Nanobody design against a Youngiibacter DUF2922 protein

The target is a DUF2922 domain-containing protein from Youngiibacter, and the sequence used here may be a single domain of it.

Target sequence: MNSLSMVFVNKAGRNSTVRIPKVRTDVTELEIQELMNLLITKNVLFEGDQELESIDSAVITRQETMAV

The binder is a nanobody (VHH) with this starting sequence: QVQLVESGGGLVQTGGSLRLSCAASGRPLSLYNMGWFRQAPGKEREFVSSINWNGGRTFYANSVKGRFTISRDNAKNTVYLQMNSLKAEDTAVYYCAAYSWMKRLSTDESDYDYWGQGTQVTVSS

Structure prediction before any mutation:
């Protein structure tokens, strides 16, 4: 199971993280970019100085689950 | 693997203007943060300008602020550097460079993974 952390810089110059706890293992760099671009362009999550302005980074974290 | 080719360099008089282009091939430019660097004879290569993958952020060296404008056209897979009010000190080989959009926009050349071969800009009085 993979999680995605999308780190943005908002208009106030501060980091703002949007996390998806479960993503496909085959998610592509282009798909992640399209999502982050949509979040910046639509900007429906934040207002004013907290509006998303740019990308800081994005990280996929692999999480292994023990079989039960 | 992205490949970068600069063009638009040449000889220009002081006070003149020149527009550099950086054409990318092999991969969409929208996957990269881009930068322009320059190296004058006998000097260290220095940062000029950078632009993130979608054009939402830019940085400029203090020596070029107000005179140079970086832009990108991802549909044409090209980054531009508009250079106005050129001075003799702007004489250099100009390089475009790129690295993954997934990292922060940077002014540090060590963060750039892919480089063009450069284009000469000569500003004469």
């Amino acid at each position: 199971m993979n999680s995605l952390s999308m780190v943005f810089v908002n208009k106030a110059g501060r980091n703002s993280t949007v996390r998806i706890p479960k993503v496909r293992t085959d998610v592509t760099e282009l798909e992640i970019q399209e999502l982050m671009n949509l979040l910046i362009t639509k900007n429906v999550l934040f207002e004013g100085d907290q509006e998303l302005e740019s990308i800081d980074s994005a990280v996929i974290t692999r999480q292994e689950t023990m079989a039960v | 693997q992205v490949q970068l080719v600069e063009s638009g360099g040449g000889l220009v008089q002081t006070g003149g203007s020149l527009r550099l282009s950086c054409a990318a091939s092999g991969r969409p430019l929208s996957l990269y943060n881009m930068g322009w660097f320059r190296q004058a004879p006998g000097k260290e290569r220095e940062f000029v300008s950078s632009i993130n993958w979608n054009g939402g952020r830019t940085f400029y060296a203090n020596s070029v602020k107000g005179r140079f404008t970086i832009s990108r056209d991802n549909a044409k897979n090209t980054v531009y550097l508009q250079m106005n009010s050129l001075k003799a000190e702007d004489t250099a080989v100009y390089y475009c460079a790129a690295y993954s959009w997934m990292k922060r926009l940077s002014t540090d050349e060590s963060d750039y993974d892919y480089w063009g071969q450069g284009t000469q800009v000569t500003v004469s009085s």

The site on the target has a helical part (E29, L30, I32, Q33, M36 and N37) and a strand part (V9, S54 through A58, and I60). Numbering is sequential along each chain and follows no antibody scheme. All structures and binding effects described here are computed predictions, and none has been measured. Each candidate makes one or two swaps in the nanobody, beginning from the best design so far, and is judged against that design.

1. L31R in CDR1 and M102I in CDR3 are made on the starting design, which the model cannot place reliably on the target. The pair is predicted to impair binding. The candidate has no dependable placement either, so contacts cannot explain the difference, and both swaps are dropped.

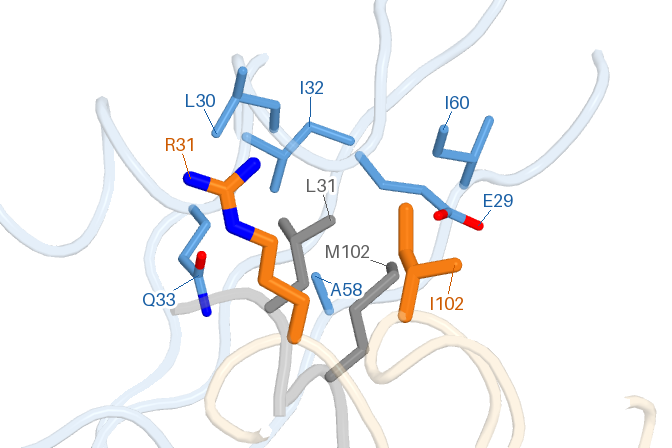
L31R and M102I with target E29, L30, I32, Q33, A58 and I60, showing old side chains in gray, new ones in orange and target residues in blue. Only one of the repeated predictions is pictured each time, with dashes for its possible hydrogen bonds; the description keeps to bonds found in a majority of the models.

2. W53Y in CDR2 and R104S in CDR3 also replace residues with no reliable contacts. The modelled interface improves, and both swaps are kept. The nanobody now takes a defined position: its Y53 rests against target Q33, N37 and I55 and hydrogen-bonds to N37, while its S104 hydrogen-bonds to target D56. Smaller side chains bearing hydroxyls may fit these polar partners better, though neither swap can be credited alone.

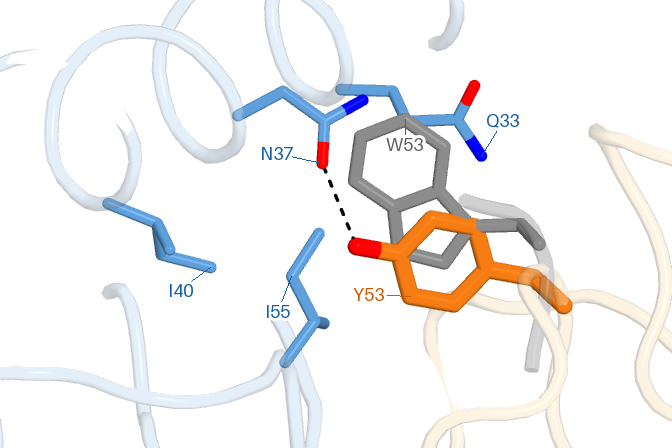
W53Y with target Q33, N37, I40 and I55.

3. S30M changes a CDR1 residue whose backbone hydrogen-bonds to target Q33, and G56D changes a CDR2 glycine with no consistent target contact. By the model, this candidate is more likely to bind, and it becomes the best design so far. Binder M30 keeps the backbone bond, and the new aspartate only grazes target S54. Such small contact changes do not explain the gain.

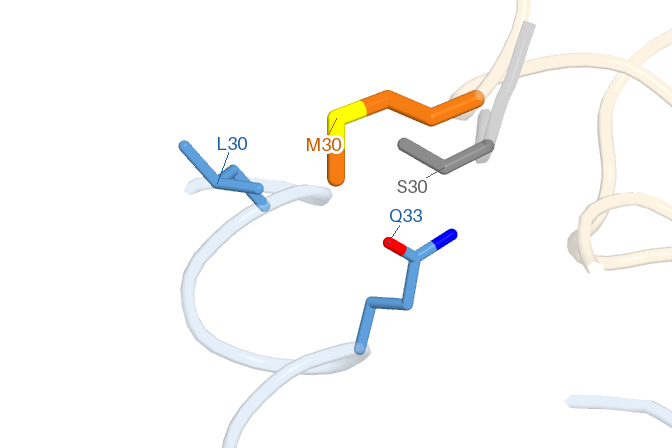
S30M with target L30 and Q33.

4. R27Y replaces the CDR1 arginine that forms a salt bridge with target E29. The swap is predicted to be damaging and is discarded. The tyrosine finds no lasting partner, and target E29 also loses its packing with binder L31 and its hydrogen bond from binder W101. The charge pair probably helps hold both loops against the helix.

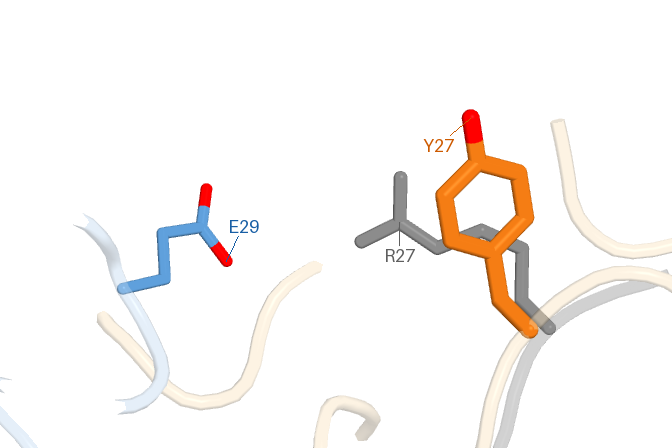
R27Y with target E29.

5. R57H alters a CDR2 arginine salt-bridged to target D56, while K103R alters a CDR3 lysine that brushes target D56 and S57. The modelled interface deteriorates sharply, and neither swap is kept. Binder R103 stays peripheral, and binder H57 trades the salt bridge for packing and a hydrogen bond with target S54. Across the site, target E29 loses the salt bridge, packing and hydrogen bond supplied by binder R27, L31 and W101, respectively. Losing the charge at binder position 57 may shift the whole nanobody, but the two swaps are not separated.

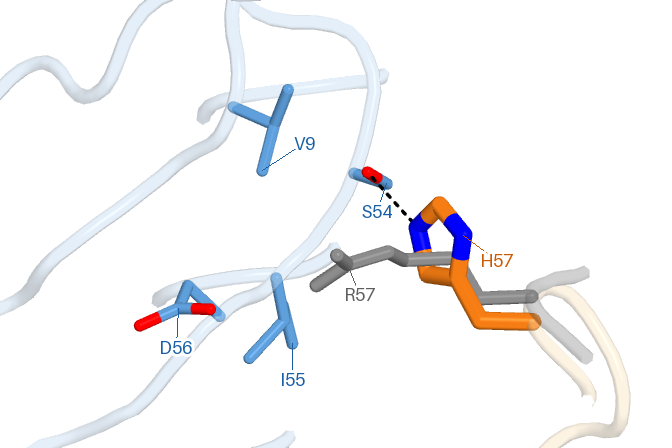
R57H with target V9, S54, I55 and D56.

6. Y53W and M102Y are tried together. Binder Y53 lies against target Q33 and I55 and hydrogen-bonds to N37, while binder M102 meets target A58 through packing and a backbone-to-backbone hydrogen bond. The model finds this candidate less likely to bind, so it is set aside. Binder W53 covers the same residues without the hydrogen bond, and Y102 keeps the A58 contacts. Binder M30 now touches target L30, and binder N52 and N54 bond to the target's I55 backbone and N37, respectively. However, binder R27 loses its salt bridge and W101 leaves target I55, which may outweigh the gains.

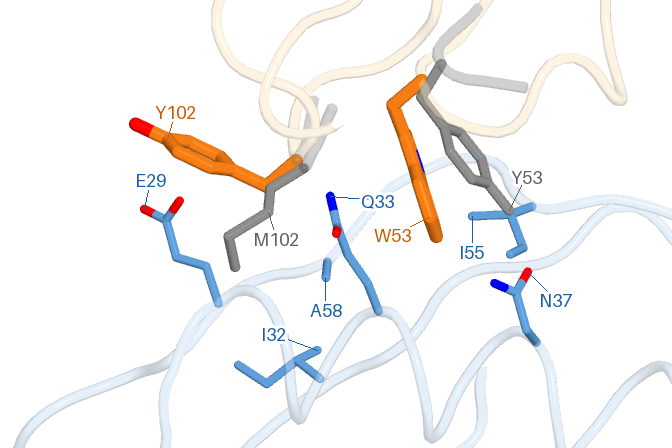
Y53W and M102Y with target E29, I32, Q33, N37, I55 and A58.

7. L31Y replaces a leucine resting on target E29, and Y53W again replaces the tyrosine contacting target Q33, N37 and I55. The combination is predicted to be advantageous, and both swaps carry forward. Binder Y31 spans target E29 and Q33, and W53 sits against Q33 and I55. The hydrogen bonds from binder N52 and N54 reappear, and binder D56 settles against target S54, although W101 again leaves target I55. Since Y53W also features in candidate 6, the difference probably lies in its companion swap: here the new ring covers more of the helix, and binder R27 keeps its salt bridge.

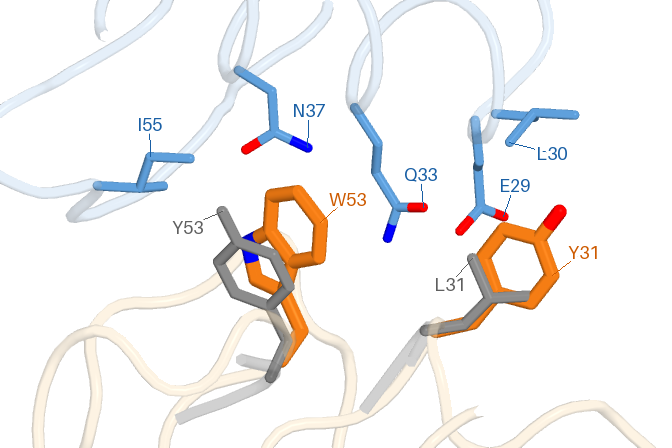
L31Y and Y53W with target E29, L30, Q33, N37 and I55.

8. K103Y changes the lysine that skims target D56 and S57, and S104G changes the serine hydrogen-bonded to target D56. Together they are predicted to impair binding and are not retained. Both new residues make only glancing contact with target D56 and S57. The missing hydroxyl is a plausible cause, and glycine may loosen the loop, but the tyrosine could also contribute.

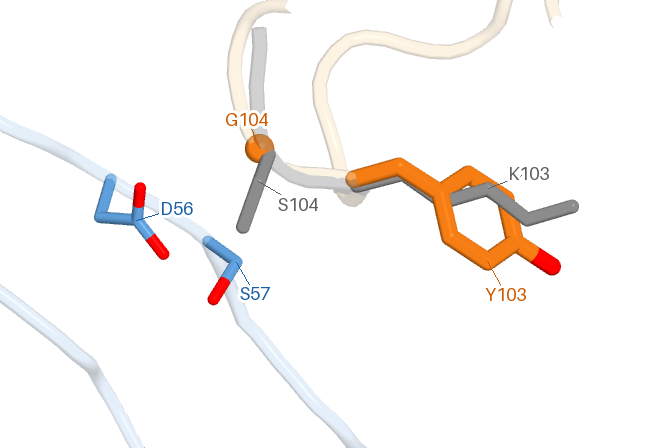
K103Y and S104G with target D56 and S57.

9. K103L alone replaces the same lysine at the fringe of target D56 and S57. It is predicted to be tolerated, with no clear gain, so the lysine stays. Leucine makes equally faint contact, suggesting that the interface does not rely on a positive charge here.

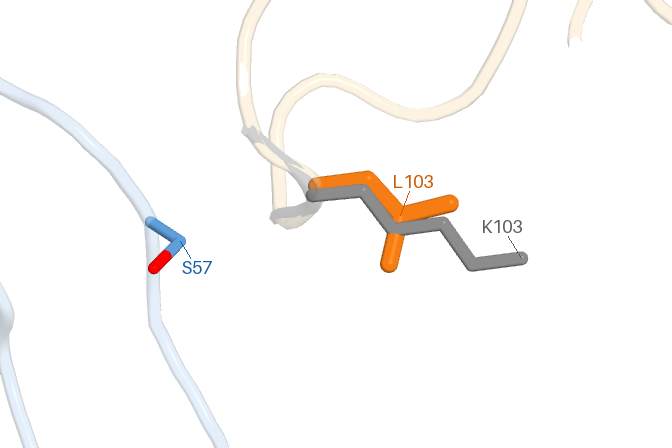
K103L with target S57.

10. Y31H swaps the ring lying across target E29 and Q33. The modelled interface deteriorates, and tyrosine is retained. Histidine hydrogen-bonds to target E29 but gives up the packing on both residues. Covering this stretch of helix appears to be worth more than adding a polar bond.

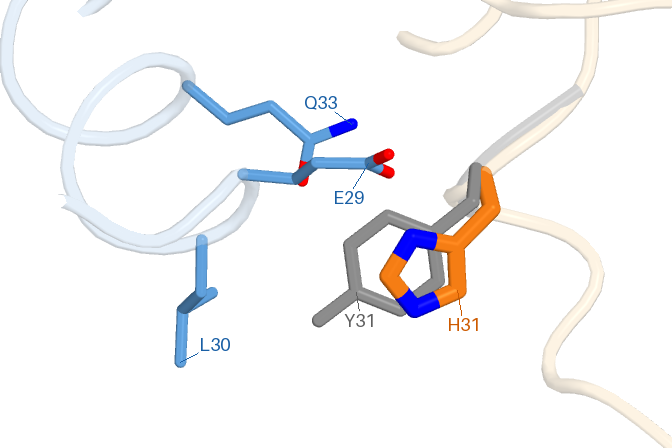
Y31H with target E29, L30 and Q33.

11. W53H replaces the tryptophan seated on target Q33 and I55. The candidate is about as likely to bind, by the model, and the best design so far is unchanged. Histidine contacts the same pair, and binder W101 regains target I55, but binder Y31 slips off Q33 and binder N52 and N54 lose their hydrogen bonds. A smaller ring seems adequate, with the surrounding changes perhaps cancelling out.

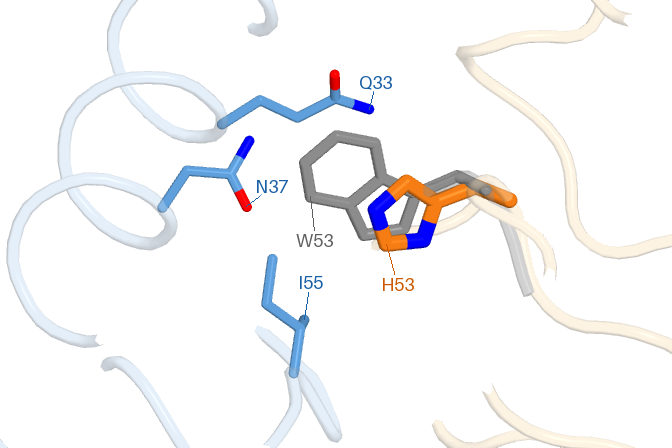
W53H with target Q33, N37 and I55.

12. N54Q lengthens a CDR2 side chain that hydrogen-bonds to target N37. The swap is predicted to improve binding and is adopted. Glutamine keeps that bond, and binder M102 gains packing against target E29. Meanwhile, binder N52 and D56 lose their bonds to the target's I55 backbone, and binder D56 no longer packs against target S54. The extra methylene may let the nanobody sit better on the helix, though the contacts alone do not account for the gain.

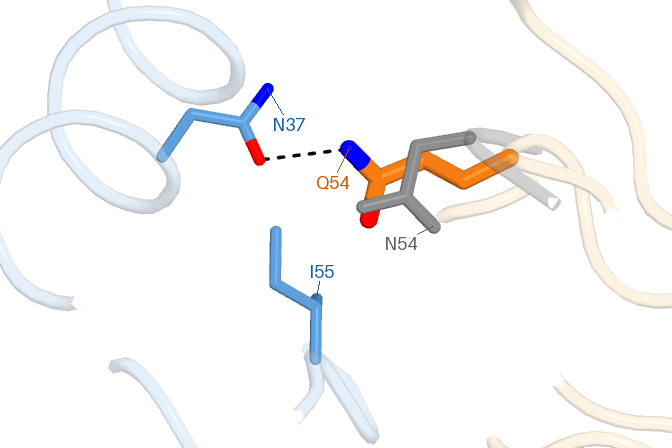
N54Q with target N37 and I55.

13. S104N puts an amide in place of the hydroxyl bonded to target D56. The model makes this candidate far less likely to bind, and serine stays. The nanobody can no longer be placed with confidence, so there are no new contacts to interpret. Asparagine may be too bulky for the space, or wrongly shaped for the bond that serine makes.

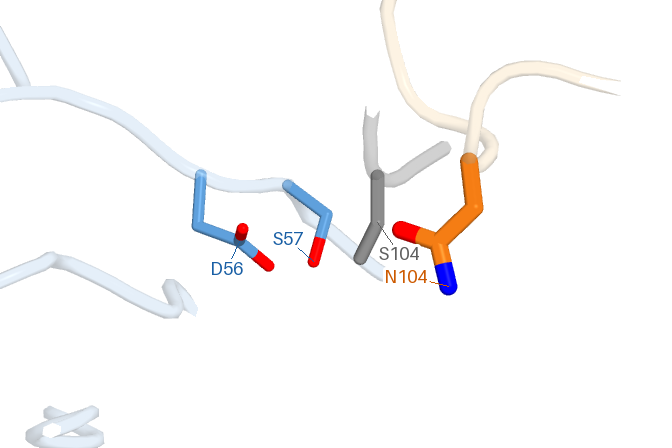
S104N with target D56 and S57.

14. N52H changes a CDR2 residue that now only brushes target I55. The modelled interface is about as good as before, and the swap is not taken up. Histidine packs against target I55 and bonds to its backbone, while binder R57 exchanges its salt bridge with target D56 for a bond to that same backbone. The new contacts probably just offset the lost charge pair.

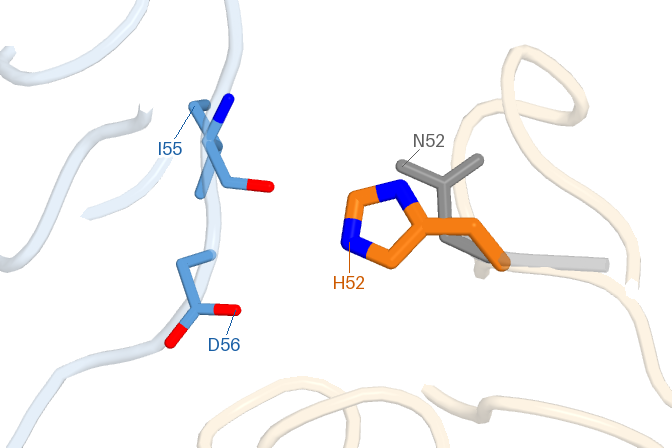
N52H with target I55 and D56.

15. N52H is paired with M102E. The asparagine lightly touches target I55, and the methionine lies against target E29 and A58, sharing a backbone hydrogen bond with A58. This pair is predicted to be damaging and is dropped. Binder H52 rests on target I55, and R57 makes the same exchange as in candidate 14. Binder E102 keeps the A58 contacts but brings a negative charge close to target E29. Because N52H alone is tolerated, M102E is the likely cause, probably through repulsion.

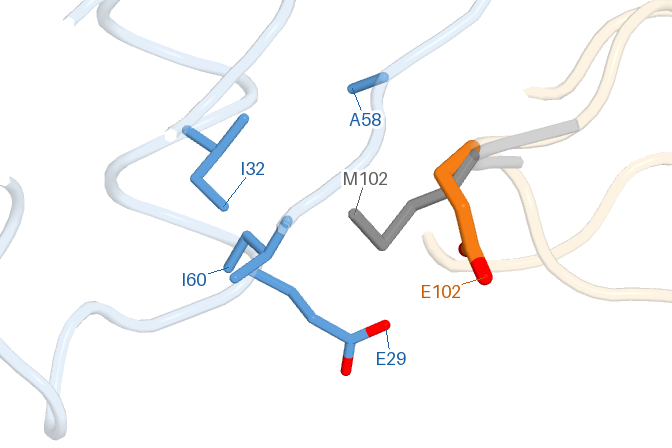
M102E with target E29, I32, A58 and I60.

16. Y31I replaces the ring on target E29 and Q33, and R57W replaces the arginine that leans on target S54 and pairs with target D56. The swaps are predicted to impair binding severely, and neither is kept. No reliable placement remains. Disturbing the helix and strand contacts at once may be responsible, but the share of each swap is unknown.

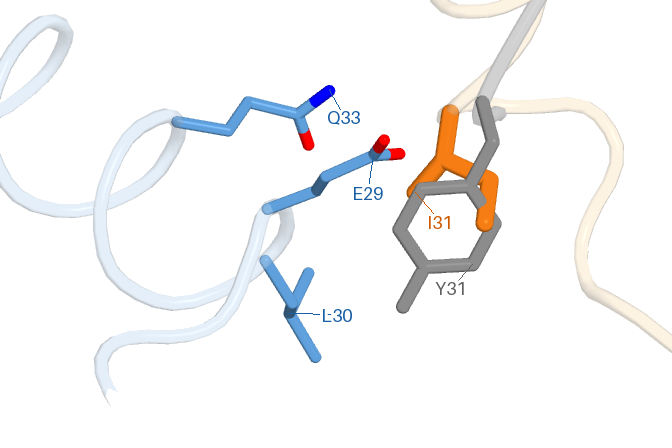
Y31I with target E29, L30 and Q33.

The best design overall is candidate 12, which carries S30M, L31Y, N54Q, G56D and R104S, with position 53 back at its original tryptophan. It has a confidently modelled interface and is predicted to be far more likely to bind than the starting design.

Final sequence: QVQLVESGGGLVQTGGSLRLSCAASGRPLMYYNMGWFRQAPGKEREFVSSINWQGDRTFYANSVKGRFTISRDNAKNTVYLQMNSLKAEDTAVYYCAAYSWMKSLSTDESDYDYWGQGTQVTVSS

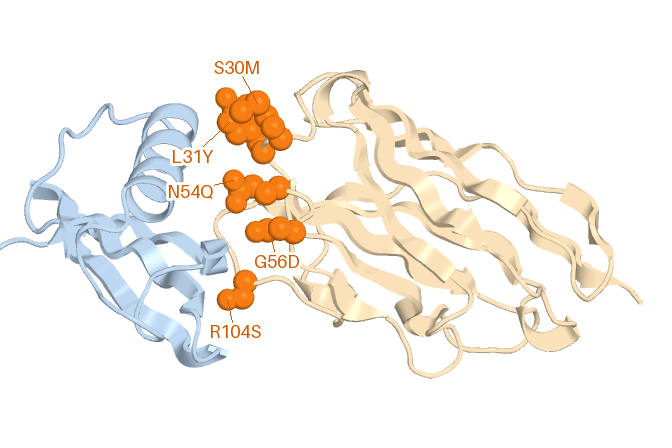
The final complex, with the target in pale blue, the binder in pale orange and side chains that differ from the start as orange spheres.

The predictions favor a binder that covers the helix with aromatic side chains and meets each of the site's acidic residues with an arginine: binder R27 for target E29, and binder R57 for target D56. Binder W101, never swapped, forms the centre, lying against target E29, I32, Q33, M36 and A58 and hydrogen-bonding to E29. Backbone bonds link binder M30 to target Q33 and binder M102 to target A58.

Around that core, the model prefers tyrosine at binder position 31, glutamine at 54 to bond with target N37, methionine at 102 and a small serine at 104 to bond with target D56. Binder position 53 accepts more than one kind of ring, 52 tolerates histidine and 103 tolerates leucine. The predictions argue against placing a negative charge beside target E29, enlarging binder S104, shrinking binder Y31 or giving up either salt bridge without compensating contacts.